One leucine stood out at this site, set on a target helix with an aspartate and an arginine roughly a turn away. The target was PhnG, a protein of the phosphonate C-P lyase system, from Thermodesulfobacteriota, and the binder was a nanobody. All the structures and outcomes here came from computer prediction, and none was confirmed by experiment.

The target sequence, possibly a single domain, was: MSLNLDDIPTLVGQMEPAAIDRLLLELAATEEIEIIRTPRSGLVMMTCRDAFDCDFHLGEVLVSEAEVCCRGVHGYGMVPGDDPRRALARAVAEVIIAGDNQLLRQRLNRLAAEQRHLLEQQQRDAAELVARTKVRFDLMPGS

The starting nanobody was: QVQLQESGGGLVQPGGSLRLSCAASGTNVDDLLTGWYRQAPGKERELVASIEGDGEKDYAESVEGRFTISRDNVKNTLYLQMNSLKPEDTAMYYCRDVYSLSWGQGTQVTVSS

Folding the sequences together gives this model.
Amino acid sequence: MSLNLDDIPTLVGQMEPAAIDRLLLELAATEEIEIIRTPRSGLVMMTCRDAFDCDFHLGEVLVSEAEVCCRGVHGYGMVPGDDPRRALARAVAEVIIAGDNQLLRQRLNRLAAEQRHLLEQQQRDAAELVARTKVRFDLMPGS
Amino acid sequence: QVQLQESGGGLVQPGGSLRLSCAASGTNVDDLLTGWYRQAPGKERELVASIEGDGEKDYAESVEGRFTISRDNVKNTLYLQMNSLKPEDTAMYYCRDVYSLSWGQGTQVTVSS
């Protein structure tokens, strides 16, 4: 019964494209979720304000965004790159987390648990490679 | 604007077959993240079959081995071939892409003696 959904935004950022598609097909279509901002990619200007309170541009960053609503609850997704489906998935996950549909929350948790397990295995494999590399450097004389 | 229209439902005996069609307009069917959904009386809608962005097909356990989803780029149409139909397959069937905000009327499938 206890649901751990705190890491969902990070998890959606790391999921494979097929998992994103599955999440969207299972979750977005079983509730009356309304799209407020159609999933799309665009450029945003990254700006800074200097010590003299003047704006200047650092560059343009490609992002994808989406916004959805379900029964007055909003979900927003923004992700780097040209990935509007992931942005939509981020928005859908957020609206489910904030909402009160327990079936959808349980479905989201189940999908997340599968992906969390896959990610943890991938991270353990990567950490073993890093540890072998680090141990090799740590054993070098005079470092 | 993307529009999807379901057809092909009907009354069939247990063990029979039906082929549902979902005609797409406003985009190519290959560009859709789409699936077939059903809603039985008194139950929530459920995803029955899907074609994902990489072309991979997925099915609910209750229909795996009996249903086949496909698409035809020439006719711009998504299909659901339903074989070995059972009374529990009785439902209103809908096709939908993930960007669609509304459910149409659907197509009724009734499996009954």

We number each chain sequentially, with no antibody scheme. That leucine was the target's L25, and against it lay the binder's L33, L47, S50 and V98, while the binder's Y37 hydrogen-bonded to its backbone. Each step modified the best design so far, which we call the reference.

## Step 1: L32R

L32R, in CDR1, was predicted to bind worse. The leucine had only brushed the target's R85, and with arginine the model could not place the binder reliably. Repulsion between like charges is a possibility, but no contact showed it.

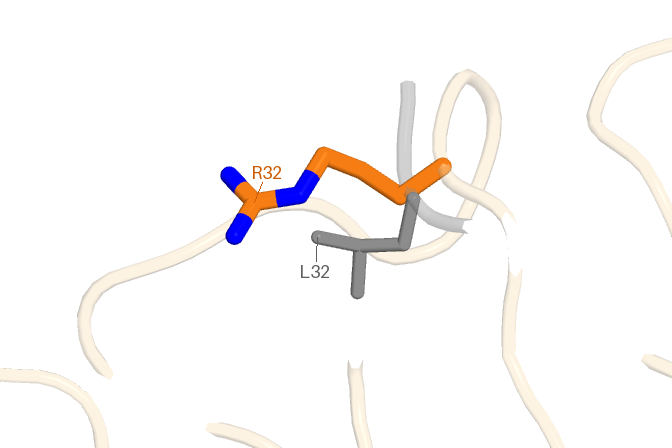
L32R, with no target residue near enough to draw; close-ups show the old side chain in gray, the new in orange and target residues in blue. Here and below, any dashes link polar atoms that lie close in one sampled model; the description keeps to bonds found in a majority of the models.

## Step 2: D31T and G35S

With D31T and G35S together in CDR1, computed binding fell sharply. D31 had grazed the target's R85, and G35 the target's L25; afterwards, no dependable complex emerged. Either the lost negative charge or the added side chain could have been responsible.

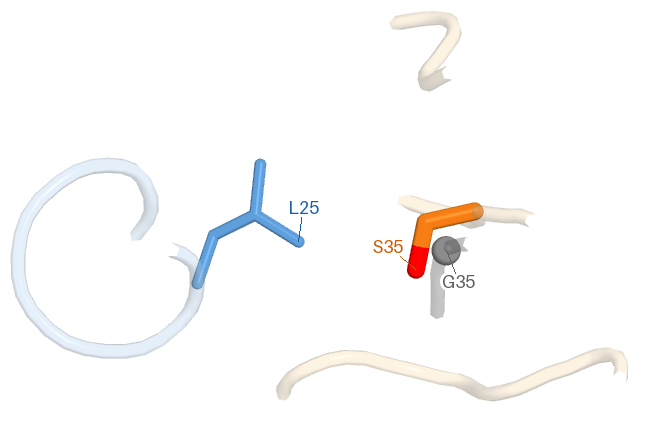
G35S beside the target's L25.

## Step 3: G35L

G35L alone made the nanobody far less likely to bind, by the model. Glycine's light touch on the target's L25 gave way to an uncertain placement. Leucine might seem a natural partner for leucine, but we can infer that there was little room for a side chain, which would also fit the serine result.

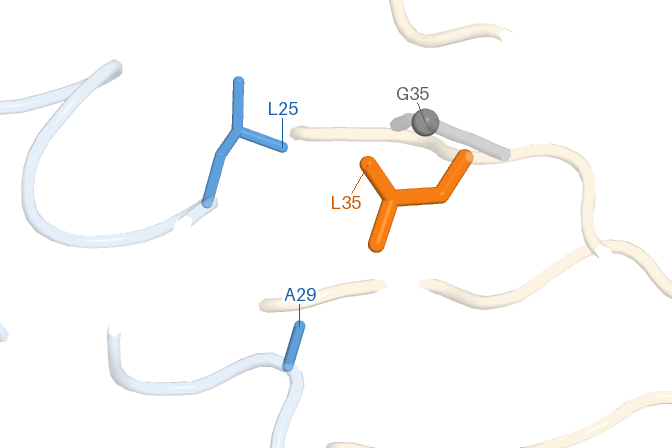
G35L with the target's L25 and A29.

## Step 4: L32H and E52Y

L32H in CDR1 and E52Y in CDR2 left predicted binding about the same. Histidine skimmed the target's R85, as leucine had. Where glutamate had rested against the target's D21, tyrosine also reached L25 and R22, hydrogen-bonding to the latter. The binder's D31 gained a backbone hydrogen bond to R85, but its G53 lost one to D21. Gains and losses may have cancelled, and we still had our starting reference.

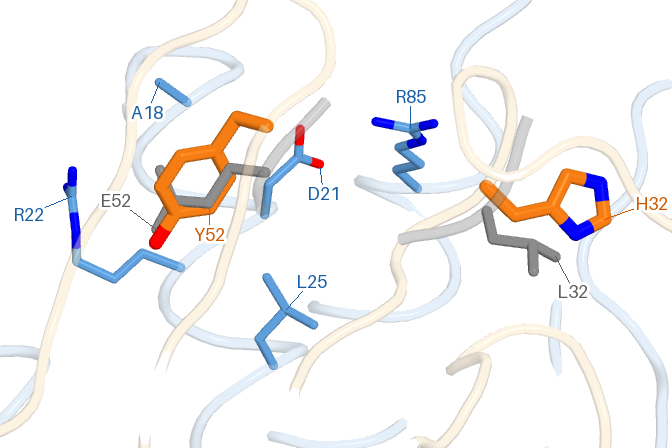
E52Y and L32H near the target's A18, D21, R22, L25 and R85.

## Step 5: L32W and L33M

The design with L32W and L33M was expected to be a weaker binder. L32 had been peripheral, but L33 had nestled among the target's D21, L24, L25 and R85. No convincing arrangement remained, so we cannot separate tryptophan's bulk from the loss of leucine's branched shape.

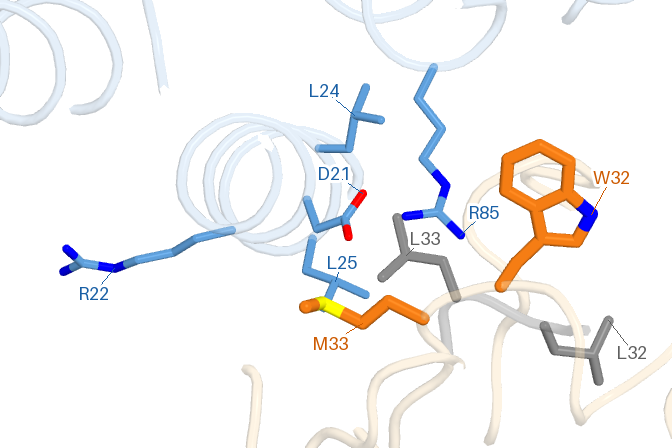
L33M and L32W with the target's D21, R22, L24, L25 and R85.

## Step 6: I51K and G53E

I51K and G53E, both in CDR2, hardly moved computed binding. Isoleucine had just reached the target's L25, whereas lysine found no consistent partner. Position 53 traded its backbone hydrogen bond to the target's D21 for a salt bridge with R85, and the binder's L101 slipped off the target's E34. Neither substitution was kept.

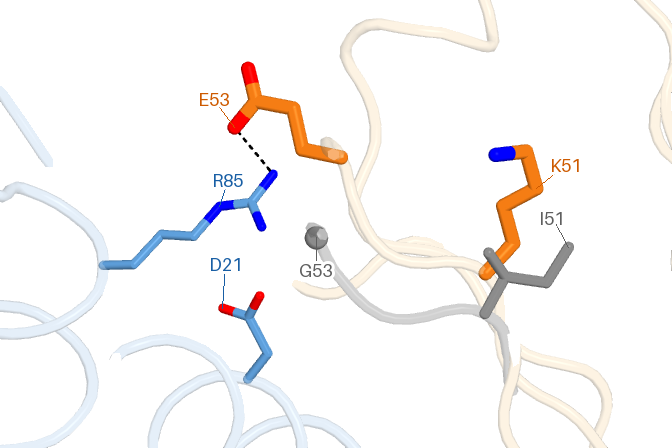
G53E and I51K, shown with the target's D21 and R85.

## Step 7: L32W and L33H

L32W paired with L33H was predicted to bind much worse. The old contacts around the target's L24, L25 and R85 gave way to an unresolved complex. This pair differed from step 5 only at position 33, so a polar ring apparently suited that largely greasy spot less than methionine did, at least beside W32.

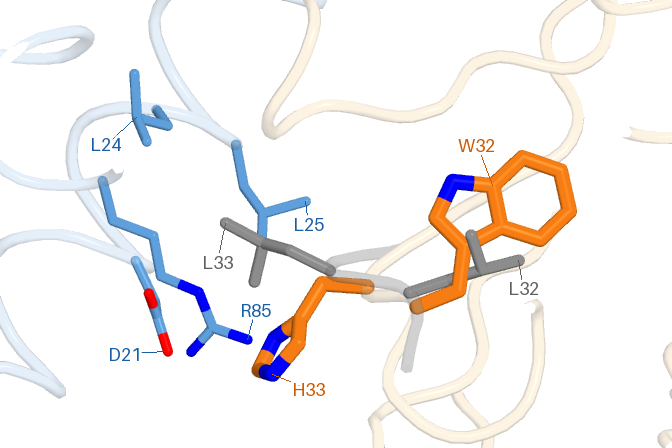
L33H and L32W with the target's D21, L24, L25 and R85.

## Step 8: L33N and L101R

Computed binding went down with L33N in CDR1 and L101R in CDR3. L33 had leaned on the target's helical leucines, and L101 on its strand residues E34 and I35. With both made polar, the model found no trustworthy docking, and we cannot assign the loss to either.

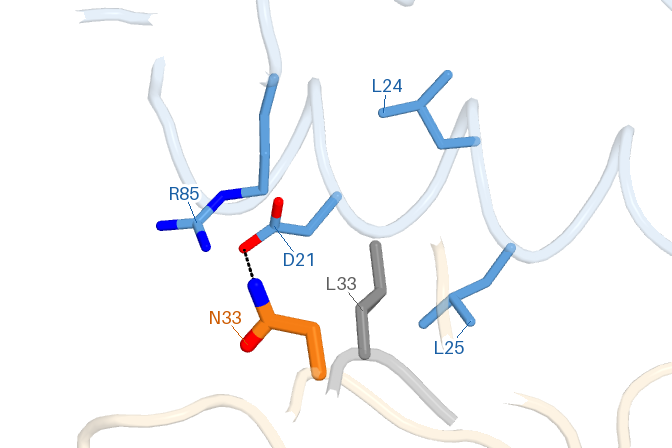
L33N facing the target's D21, L24, L25 and R85.

## Step 9: L101Q

L101Q on its own was predicted to bind better, and became the reference. Leucine had pressed against the target's E34 and I35, while glutamine touched them only lightly. A polar amide may be more comfortable beside an exposed strand and a glutamate, but the contacts at this step did not explain the gain.

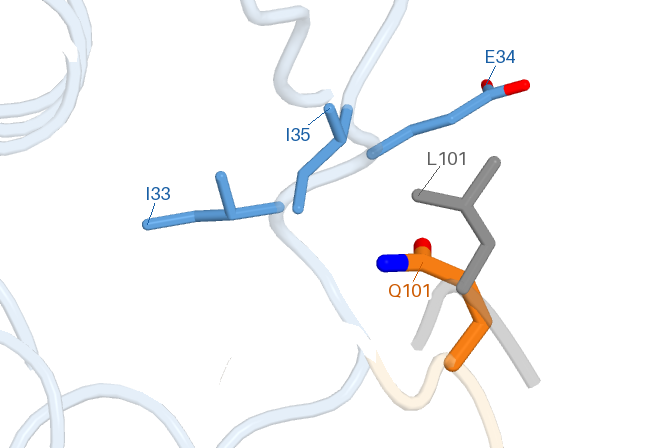
L101Q alongside the target's I33, E34 and I35.

## Step 10: L33V and G53Y

Adding L33V and G53Y left the nanobody about as likely to bind, by the model. The shorter valine kept the target's D21, L25 and R85 but no longer reached L24. Tyrosine preserved the backbone hydrogen bond to D21 and lay against R85. One may have offset the other, or both may have mattered little. The reference stood.

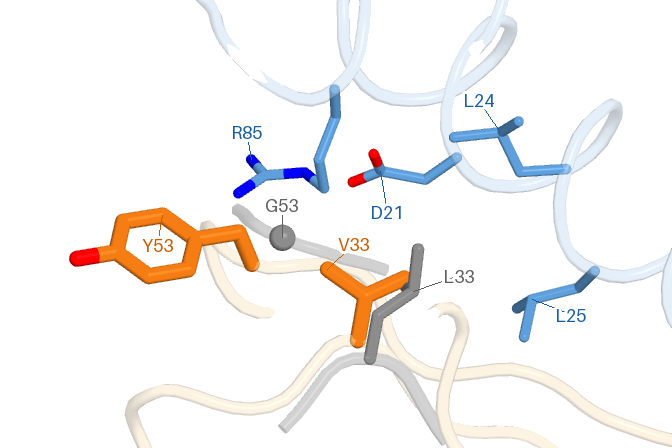
L33V and G53Y with the target's D21, L24, L25 and R85.

## Step 11: L32K and T34S

L32K and T34S, in CDR1, gave what was expected to be a far weaker binder. L32 had been at the fringe of the target's R85, and T34 at the fringe of L25; now the binder's position was in doubt altogether. Lysine echoed the positive charge of step 1, but losing threonine's branching could also have unsettled the fold.

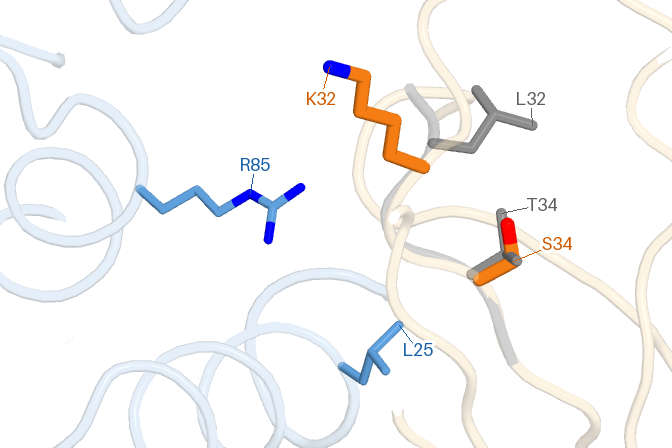
T34S and L32K near the target's L25 and R85.

## Step 12: T34I and E52M

With T34I and E52M, computed binding went up, and both joined Q101 in the new reference. Isoleucine, like threonine, scarcely met the target's L25. In the previous reference, E52 had lain against the target's A18 and D21, and methionine extended this to R22 and L25. Removing an acid beside an aspartate while covering a leucine makes chemical sense. But tyrosine had done similar things in step 4 without net gain, and neither substitution was tested alone.

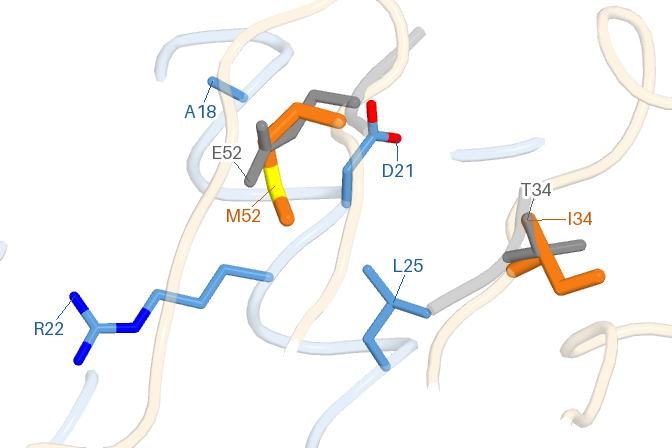
E52M and T34I with the target's A18, D21, R22 and L25.

## Step 13: L33R

L33R was predicted to bind worse. Arginine formed a salt bridge with the target's D21, but it brought a positive charge close to R85 and gave up leucine's contacts with L24 and L25. The binder's S50 and M52 also came away from L25, though its Y99 now met R85. The salt bridge apparently could not pay for the repulsion and the lost hydrophobic cover.

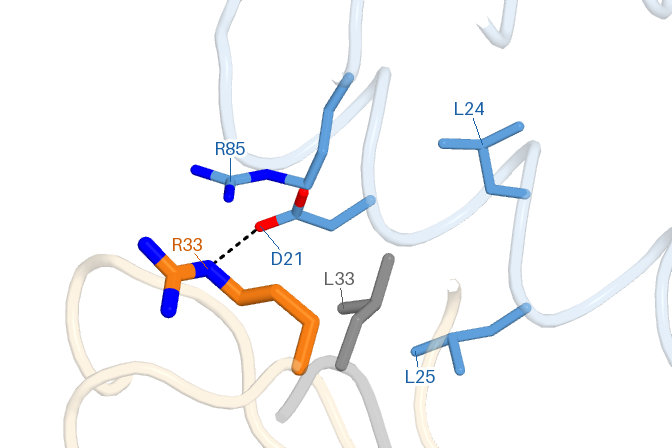
L33R among the target's D21, L24, L25 and R85.

## Step 14: V98R

V98R, in CDR3, made binding much less likely, by the model. Valine had sat against the target's L24 and L25, and with arginine no credible complex was found. A long, charged side chain probably fitted poorly in this compact hydrophobic space.

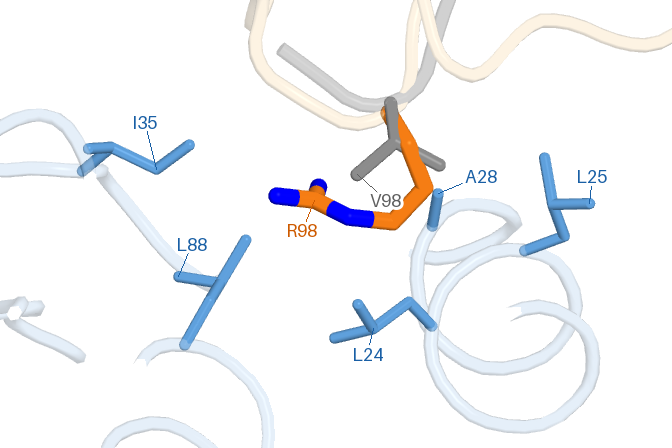
V98R with the target's L24, L25, A28, I35 and L88.

## Step 15: D31E and L33R

D31E combined with L33R was expected to give a weaker binder. The binder's residue 31 went from faint contact with the target's R85 to no lasting contact at all. R33 again bridged to D21, sat close to R85 and abandoned both target leucines, and the binder's S50 again left L25. Lengthening the nearby acid did not rescue the arginine.

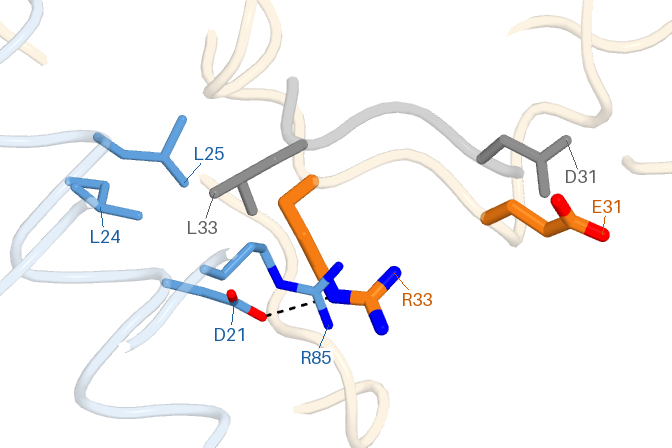
L33R and D31E with the target's D21, L24, L25 and R85.

## Step 16: G53E

G53E, this time alone, made no real difference to predicted binding and was not retained. Glutamate kept the backbone hydrogen bond to the target's D21 and added a salt bridge with R85, but its charge also came close to D21. Attraction and repulsion plausibly balanced.

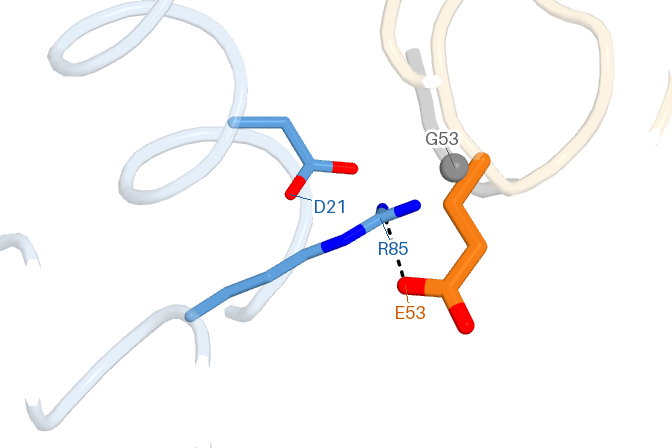
G53E with the target's D21 and R85.

## Step 17: G35R

Computed binding dropped steeply with G35R. Glycine had lain just within reach of the target's L25, and arginine left the model without a settled arrangement. Small polar, hydrophobic and charged replacements had now all appeared in much poorer designs, which points to a lack of space, although serine was never tried alone.

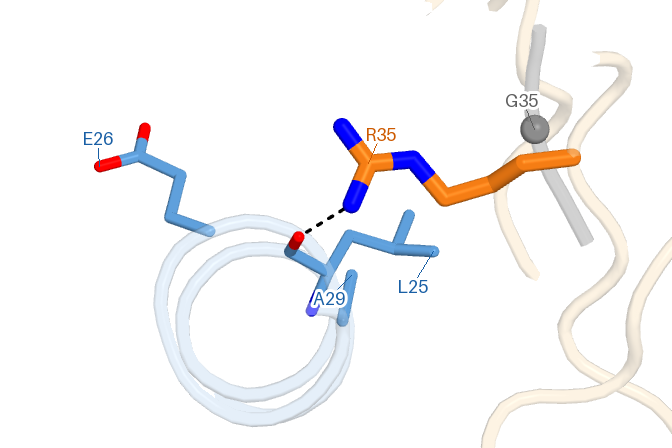
G35R near the target's L25, E26 and A29.

## What the target wanted

The best design was that of step 12, carrying T34I, E52M and L101Q. It was predicted to bind far better than the start, with moderate confidence in its interface.

Its sequence was: QVQLQESGGGLVQPGGSLRLSCAASGTNVDDLLIGWYRQAPGKERELVASIMGDGEKDYAESVEGRFTISRDNVKNTLYLQMNSLKPEDTAMYYCRDVYSQSWGQGTQVTVSS

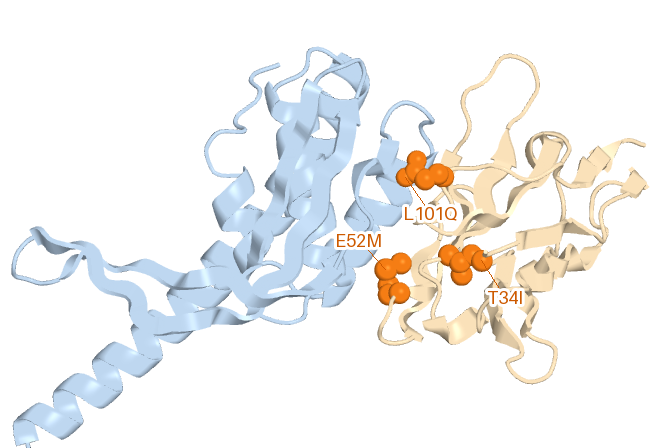
The final complex, with the target in pale blue, the binder in pale orange and side chains changed from the start as orange spheres.

Above all, the predictions favored hydrophobic cover for the target's L24 and L25. That meant leucine at binder position 33, where valine was tolerated alongside Y53, valine at 98, and glycine left in place at 35. Methionine at 52 spread along the same helix and was favored together with isoleucine at 34. At the strand, glutamine was preferred to leucine at 101, and in the final model it hydrogen-bonded to the backbone of the target's I35.

Other contacts completed the final interface, though no substitution tested them. The binder's Y37, L47 and W103 lay along the target from L25 to E31, and its Y99 met P39 and L88. The binder's R96 hydrogen-bonded to the backbone of the target's A28, and its R45 and D58 formed salt bridges with the target's E31 and R22, respectively.

The predictions argued against side chains at binder position 35, arginine at 33 or 98, and probably positive charge at 32. With the target's D21 and R85 so close together, a charge that attracted one tended to meet the other, and new salt bridges there brought no computed gain.